Tuning a helical minibinder against a clostridial protein

The starting design is a 77-residue minibinder that lays its third and fourth helices across the target, with its second helix touching one edge of the site. The target is a domain of unknown function (DUF) from Clostridia, based on an E. rectale gene description.

Target sequence: MKKEDLLRAGCMVPDTLQEAMRSGRQEMAEGDEEALETYVCRLLEENGRENTYFDFYFGTLSREEQSRAETVLSLEQVRFLHEYGLPDNREDVYFSFEESLFAIALRLSVTQMLFSTFYFPMLRKTVWSSYEGKFIVFSYE

Starting design: SEKASEQTKKDFNDILDFLSKDNPELAKDFEQVKKELAETGNYDPAIAEAAHVLQRHGLSQNKFIILILIAKRMAAR

Predicted complex (target, then binder):
Amino acid sequence: MKKEDLLRAGCMVPDTLQEAMRSGRQEMAEGDEEALETYVCRLLEENGRENTYFDFYFGTLSREEQSRAETVLSLEQVRFLHEYGLPDNREDVYFSFEESLFAIALRLSVTQMLFSTFYFPMLRKTVWSSYEGKFIVFSYE
Amino acid sequence: SEKASEQTKKDFNDILDFLSKDNPELAKDFEQVKKELAETGNYDPAIAEAAHVLQRHGLSQNKFIILILIAKRMAAR
């Protein structure tokens, strides 16, 4: 998917903090890996899976960076990534919810291997994963 | 959210300058991040934004993470 497809779905897709703040306000979700996974999964259920989107830049990583990220994944998750055939360009990095890929993106985010953005347009929230258990949550109108 | 001191802003800006010194496109996006930090004083969102900027440029976030952690440890002394 492209950025345009997320915009049509009602997602706020900010490239800058200024852009995000123009539409609403920011909050912080802070916790350990389990707490943040639980938080994001709660938003997923409240937003509805069929209306949830995320970015995932794994296909744009070098082989070395991919191997590093895979160290926090199960063997089955690594196999799934290899079979999926992720795009290697920076335009095709947006995805609609799919349980296996979303779980991988969330795991990489909370372990700080690769940060995804999570889009919850029914809740009017966009979540930037970040360092030290400090996810930035944007609420918009 | 946590407000940044003047030293913290300087350290953050120096890290961004170091990472982008040979990359004009990255430097342009990092100037926006620095401007936003100066205007808001909010350190944690600026760190998040810089990490996502690096991602959009297809660049590793690991060096940025390490440098930020070193700067934070030095400031806590």
């Amino acid at each position: 998917m492209k950025k345009e497809d997320l915009l049509r779905a009602g997602c706020m897709v900010p490239d800058t903090l200024q852009e995000a703040m123009r539409s609403g306000r920011q909050e912080m979700a802070e916790g350990d890996e389990e707490a943040l996974e639980t938080y994001v999964c709660r938003l997923l259920e409240e937003n509805g899976r069929e209306n949830t989107y995320f970015d995932f830049y794994f296909g744009t990583l070098s082989r070395e960076e991919q191997s590093r990220a895979e160290t926090v994944l199960s063997l089955e998750q690594v196999r799934f990534l290899h079979e999926y055939g992720l795009p290697d360009n920076r335009e095709d990095v947006y995805f609609s919810f799919e349980e296996s890929l979303f779980a991988i993106a969330l795991r990489l985010s909370v372990t700080q291997m690769l940060f995804s953005t999570f889009y919850f347009p029914m809740l009017r929230k966009t979540v930037w994963s970040s360092y030290e258990g400090k996810f930035i949550v944007f609420s918009y109108e | 959210s946590e407000k940044a001191s003047e030293q913290t802003k300087k350290d953050f800006n120096d890290i961004l300058d170091f990472l982008s010194k040979d990359n004009p496109e990255l430097a342009k996006d990092f100037e926006q991040v620095k401007k936003e930090l100066a205007e808001t004083g909010n350190y944690d969102p600026a760190i998040a934004e810089a990490a996502h900027v690096l991602q959009r440029h297809g660049l590793s976030q690991n060096k940025f993470i390490i440098l930020i952690l070193i700067a934070k440890r030095m400031a806590a002394r």

Helix 3 runs over the target's L17, W128 and F115, and shares target Y131 with helix 4. Around these nonpolar and aromatic side chains, the binder meets charged target residues, including D15, E65, R68, E132 and K134. All structures and outcomes here come from computation, not from laboratory measurement.

Each design modifies the working design, meaning the best so far, and substitution positions always refer to the binder.

1. What does E to L at position 49 do? Prediction: The design ranks far worse. In helix 3, the glutamate rests against target T16, L17 and W128 and hydrogen-bonds to the backbone of L17. Leucine cannot make that bond, which may be why no reliable binding arrangement emerges.

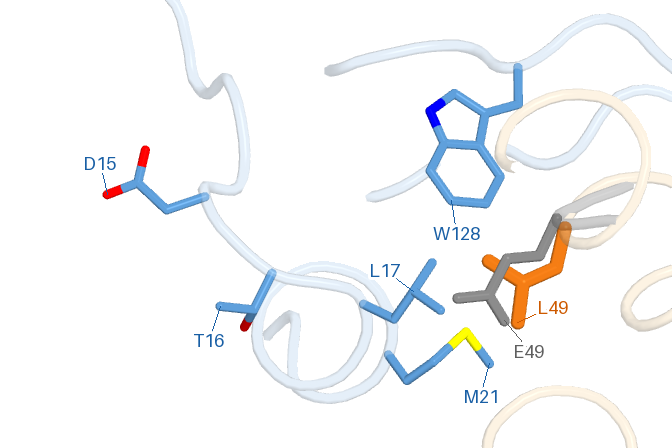
E to L at position 49 near target T16, L17 and W128, with the old side chain gray, the new one orange and target residues blue. Only one of the repeated predictions is pictured each time, with dashes for its possible hydrogen bonds; a bond that most other predictions lack is treated as absent in the text.

2. What about E to Q at both positions 36 and 49? Prediction: Computed binding is much weaker. Binder E36 and E49 hydrogen-bond to the target backbone at Q18 and L17, respectively. Glutamine has a similar shape without the charge, yet the binder can no longer be placed with confidence. Charge may matter, though the two substitutions cannot be judged separately.

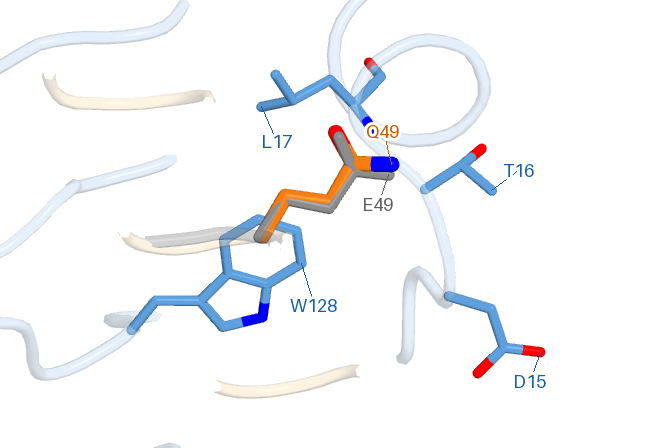
E to Q at position 49, with target D15, T16, L17 and W128.

3. How does E to I at position 49 fare? Prediction: Expected affinity falls sharply. Isoleucine offers nothing to replace the hydrogen bond to target L17, and the binder's placement is again uncertain. A carboxylate suits exposed backbone NH groups, and nonpolar bulk appears to be a poor substitute here.

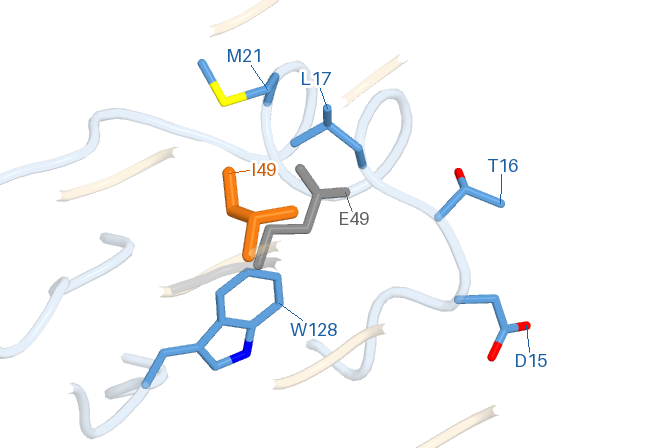
E to I at position 49, beside target L17, M21 and W128.

4. What follows from R to M at position 56 with F to Y at position 64? Prediction: The pair is computed to be highly unfavorable. Binder R56 lies against target D15 and hydrogen-bonds to its backbone, while binder F64 touches target Y131. Methionine lacks arginine's hydrogen-bond donors, but without a dependable model of the complex, the cause stays open.

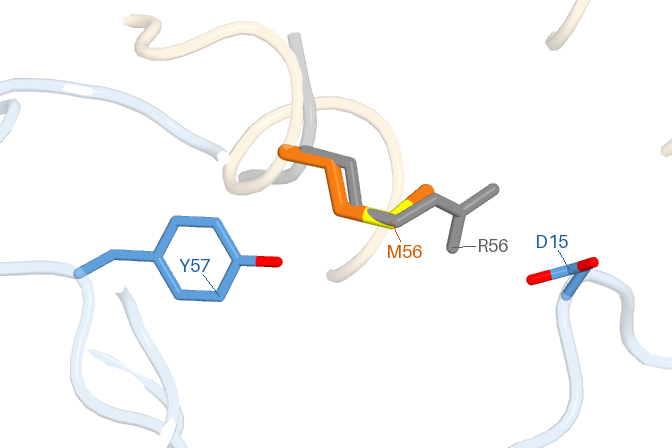
R to M at position 56, with target D15 and Y57.

5. Does I to Y at position 47 change the ranking? Prediction: It stays about level, so the starting design remains the working design. Both side chains lean on target Y131 from helix 3, and the aromatic ring finds no additional partner.

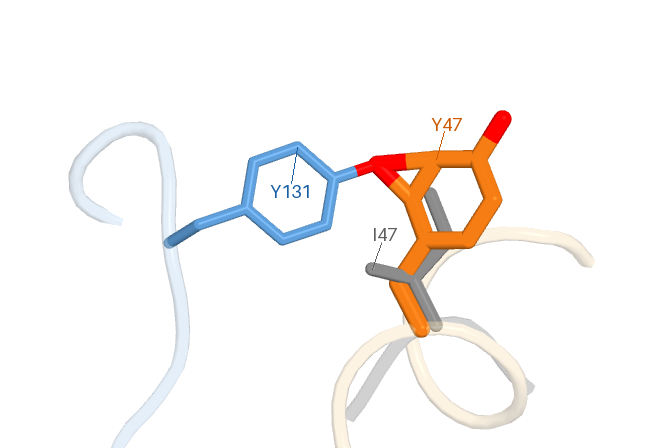
I to Y at position 47, next to target Y131.

6. And I to V at position 47? Prediction: Modelled affinity rises sharply, and this becomes the working design. Valine, one carbon smaller, still touches target Y131, while binder D44 gains a hydrogen bond to that tyrosine. The smaller side chain may let the target ring settle in a way that neither isoleucine nor tyrosine allows.

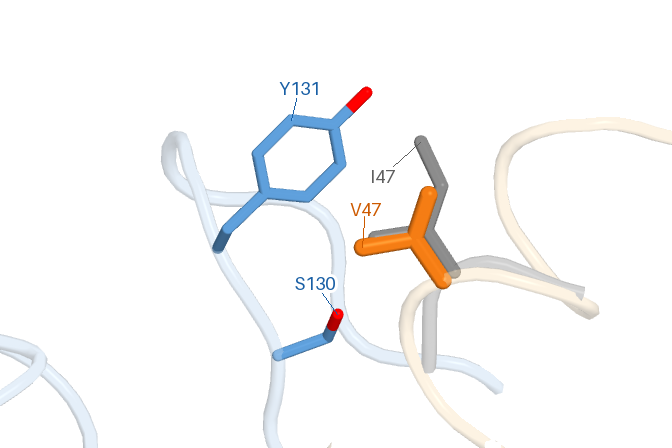
I to V at position 47, with target S130 and Y131.

7. What happens with N to L at position 42? Prediction: The design ranks better, and the leucine is carried forward. The asparagine, in the loop before helix 3, has no lasting target contact. Leucine just grazes target Q26, while binder P45 loses its contact with that residue. These small shifts do not clearly explain the gain.

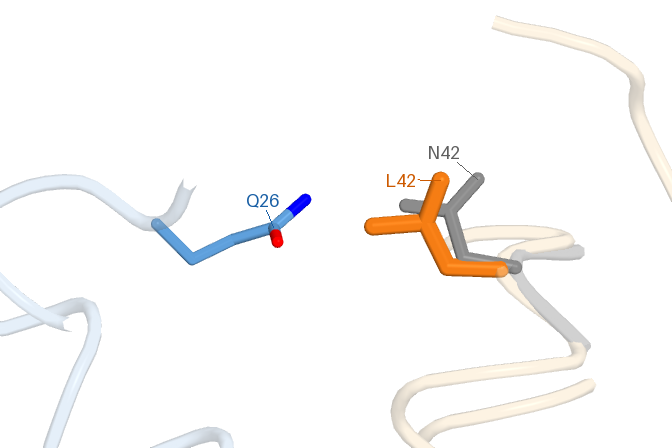
N to L at position 42, near target Q26.

8. How do E to D at position 36 and Q to T at position 61 perform together? Prediction: Computed binding is stronger, and both enter the working design. In helix 2, the shorter acid moves its hydrogen bond from the backbone of target Q18 to that of L17. In helix 4, threonine stays against target F115 but gives up glutamine's bond to its backbone. Binder Q32 also loses its bond to target Q18. However, binder H52 gains packing against target T117, and binder Q55 against target L114 and F115. The pair may let helix 3 sit more snugly.

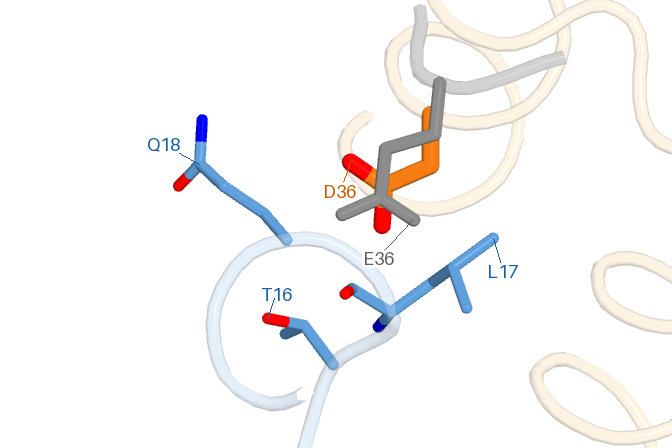
E to D at position 36, with target T16, L17 and Q18.

9. What comes of D to E at position 36 plus Q to R at position 55? Prediction: Expected affinity decreases steeply. The binder adopts a different pose in which neither new residue holds a steady contact. Binder D36 had bonded to the backbone of target L17, and binder Q55 to that of target F115. Arginine may fit poorly there, but it is not tested alone.

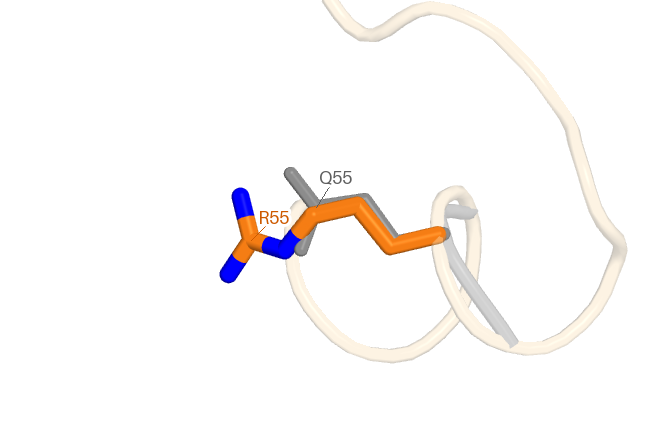
Q to R at position 55, with the old binder laid onto the new pose and no target residue near enough to draw.

10. What is the effect of H to M at position 52? Prediction: Computed affinity is essentially unchanged, and histidine stays. Its ring contacts target F115, T117 and W128, with hydrogen bonds to T117 and the S129 backbone. Methionine keeps only the W128 contact, and helix 4 loses some hold on target Y131. New contacts from binder T40, Y43 and D44 to target L17, Y131 and S130, respectively, may compensate.

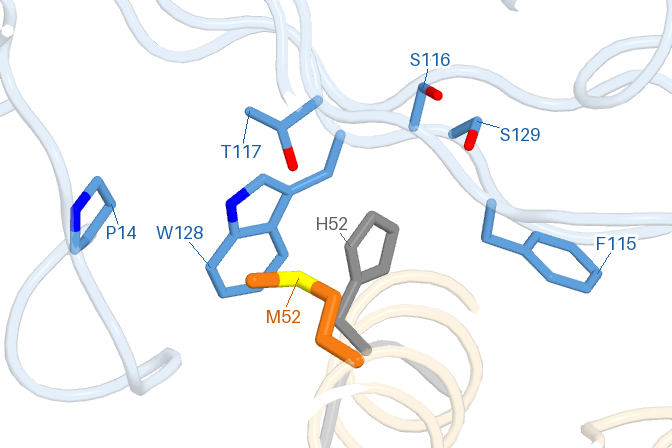
H to M at position 52, among target F115, T117, W128 and S129.

11. Where do V to I at position 47 and Q to Y at position 55 lead? Prediction: This design ranks far worse. Tyrosine preserves glutamine's contacts, and isoleucine still meets target Y131. But binder D44 loses its bond to Y131, and binder A51 and H52 lose packing against target F115 and T117, respectively. Undoing the substitution from design 6 could account for much of the drop, leaving tyrosine's share unclear.

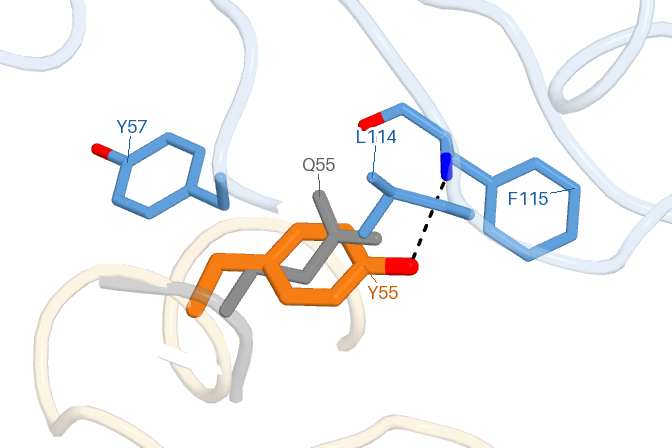
Q to Y at position 55, with target Y57, L114 and F115.

12. What about D to L at position 44 with L to K at position 69? Prediction: Modelled binding is weaker. Leucine at 44 still touches target M28 and K134 but forfeits the salt bridge to K134 and the hydrogen bond to target Y131. Lysine at 69 keeps contact with target Y131 but not E132, and binder K72 lets go of Y131. The lost polar bonds are a plausible cause, though either substitution could contribute.

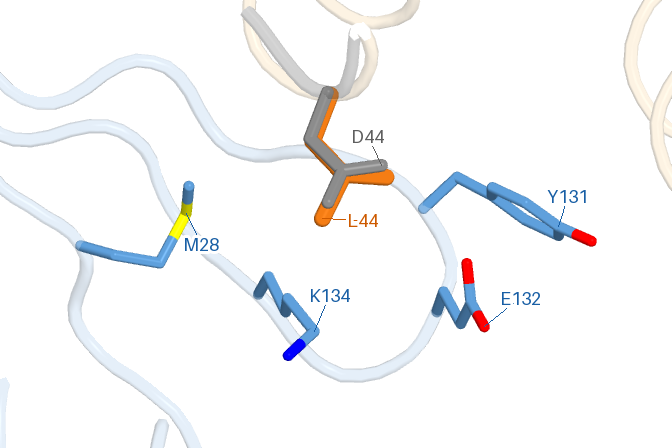
D to L at position 44, with target M28, Y131, E132 and K134.

13. How does R to E at position 56 fare alongside R to Q at position 77? Prediction: The combination is computed to be strongly unfavorable. Position 77 has no stable target contact either way. Glutamate at 56 stays against target Y57 but loses target D15, and the bond from binder D44 to target Y131 disappears. Repulsion from D15 may outweigh new hydrogen bonds to target R90 and Q18.

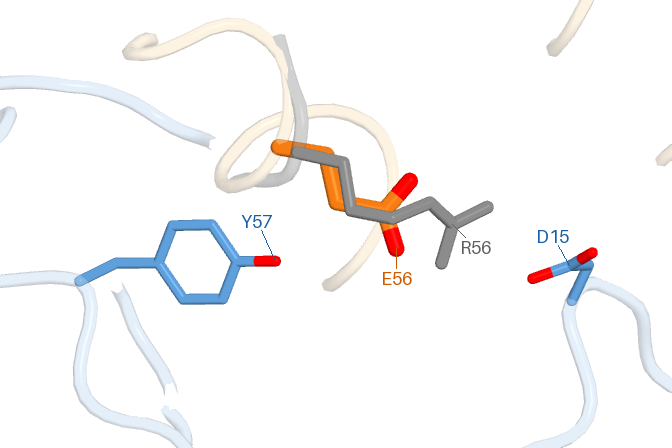
R to E at position 56, beside target D15 and Y57.

14. What does T to V at position 61 bring? Prediction: The ranking holds about steady, and threonine is retained. These similarly shaped side chains both sit against target F115, suggesting that the hydroxyl contributes little.

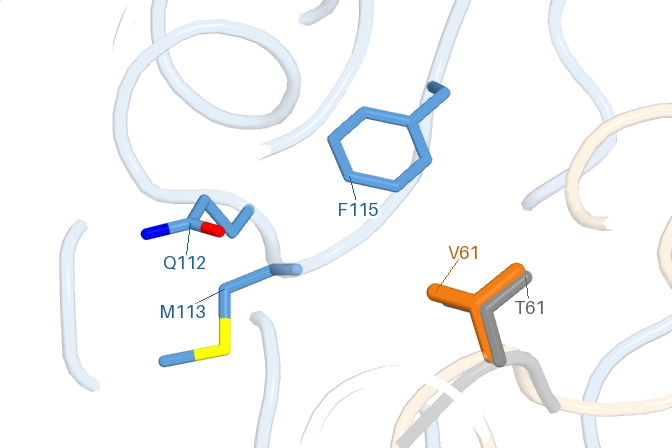
T to V at position 61, with target Q112, M113 and F115.

15. How does S to L at position 60 compare? Prediction: Computed affinity falls a long way. Serine, in the loop between helices 3 and 4, hydrogen-bonds to target E65. Leucine touches target L61 and E65 but cannot form that bond. Binder N62 and I65 lose packing against target R68 and F115, respectively, and binder D44 loses its bond to target Y131, so the added bulk may unseat the binder more widely.

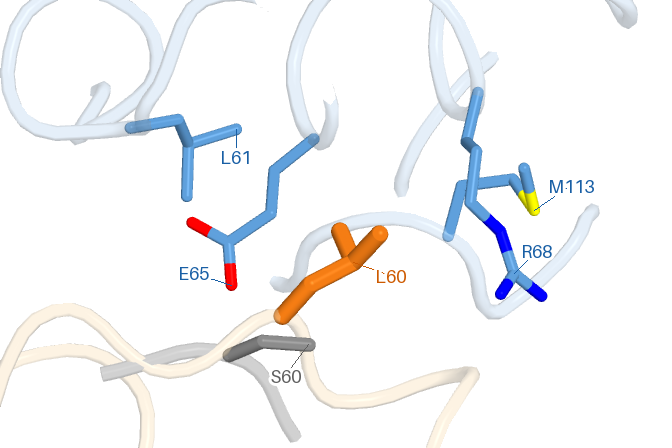
S to L at position 60, near target L61, E65 and R68.

16. What results from H to E at position 52? Prediction: Modelled binding is far weaker. The binder shifts to another pose, where glutamate keeps none of histidine's contacts. Since methionine is tolerated, the likely problem is burying a negative charge beside target F115 and W128, more than losing hydrogen bonds.

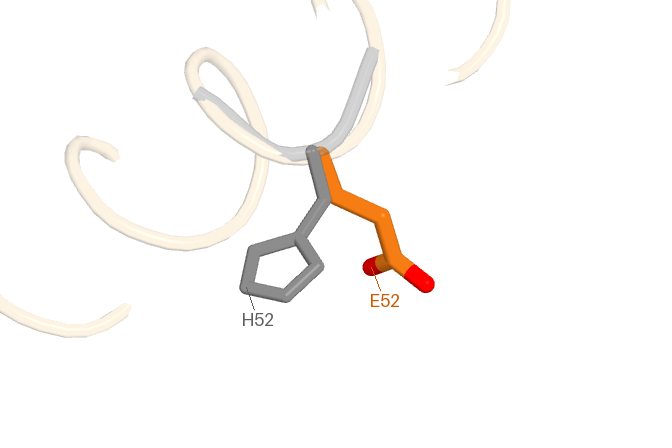
H to E at position 52, with the old binder overlaid on the new pose and no target residue close enough to show.

Design 8 is the best overall and ranks far better than the start, with a confidently predicted interface. It carries E to D at position 36, N to L at position 42, I to V at position 47 and Q to T at position 61.

Final design: SEKASEQTKKDFNDILDFLSKDNPELAKDFEQVKKDLAETGLYDPAVAEAAHVLQRHGLSTNKFIILILIAKRMAAR

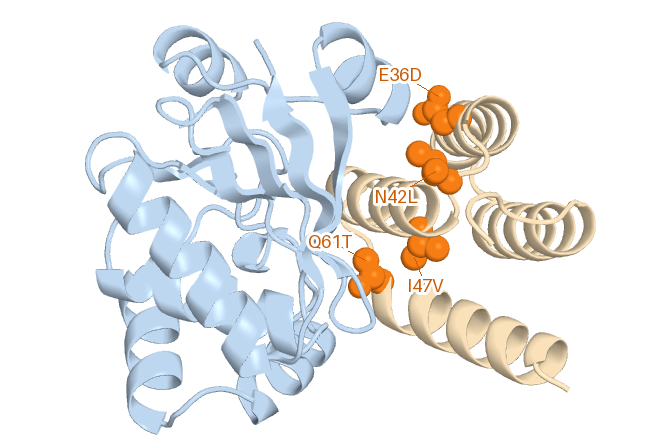
The final complex, with the target pale blue, the binder pale orange and side chains that differ from the start as orange spheres.

Against this target, the predictions favor an interface carried by helix 3, with polar side chains reaching the target's backbone: glutamate at 49 for L17, glutamine at 55 for F115 and arginine at 56 for D15. They also favor aspartate at 44 for target K134 and Y131, although the evidence at 44, 55 and 56 comes from paired substitutions.

Around these anchors, compact residues rank well: valine at 47, serine at 60, and aspartate at 36 together with threonine or valine at 61. Leucine suits position 42, where it meets target M21 in the final model, and position 52 accepts histidine or methionine. The predictions argue against nonpolar side chains at 49, extra bulk at 47 or 60, and negative charge at 52 and probably 56.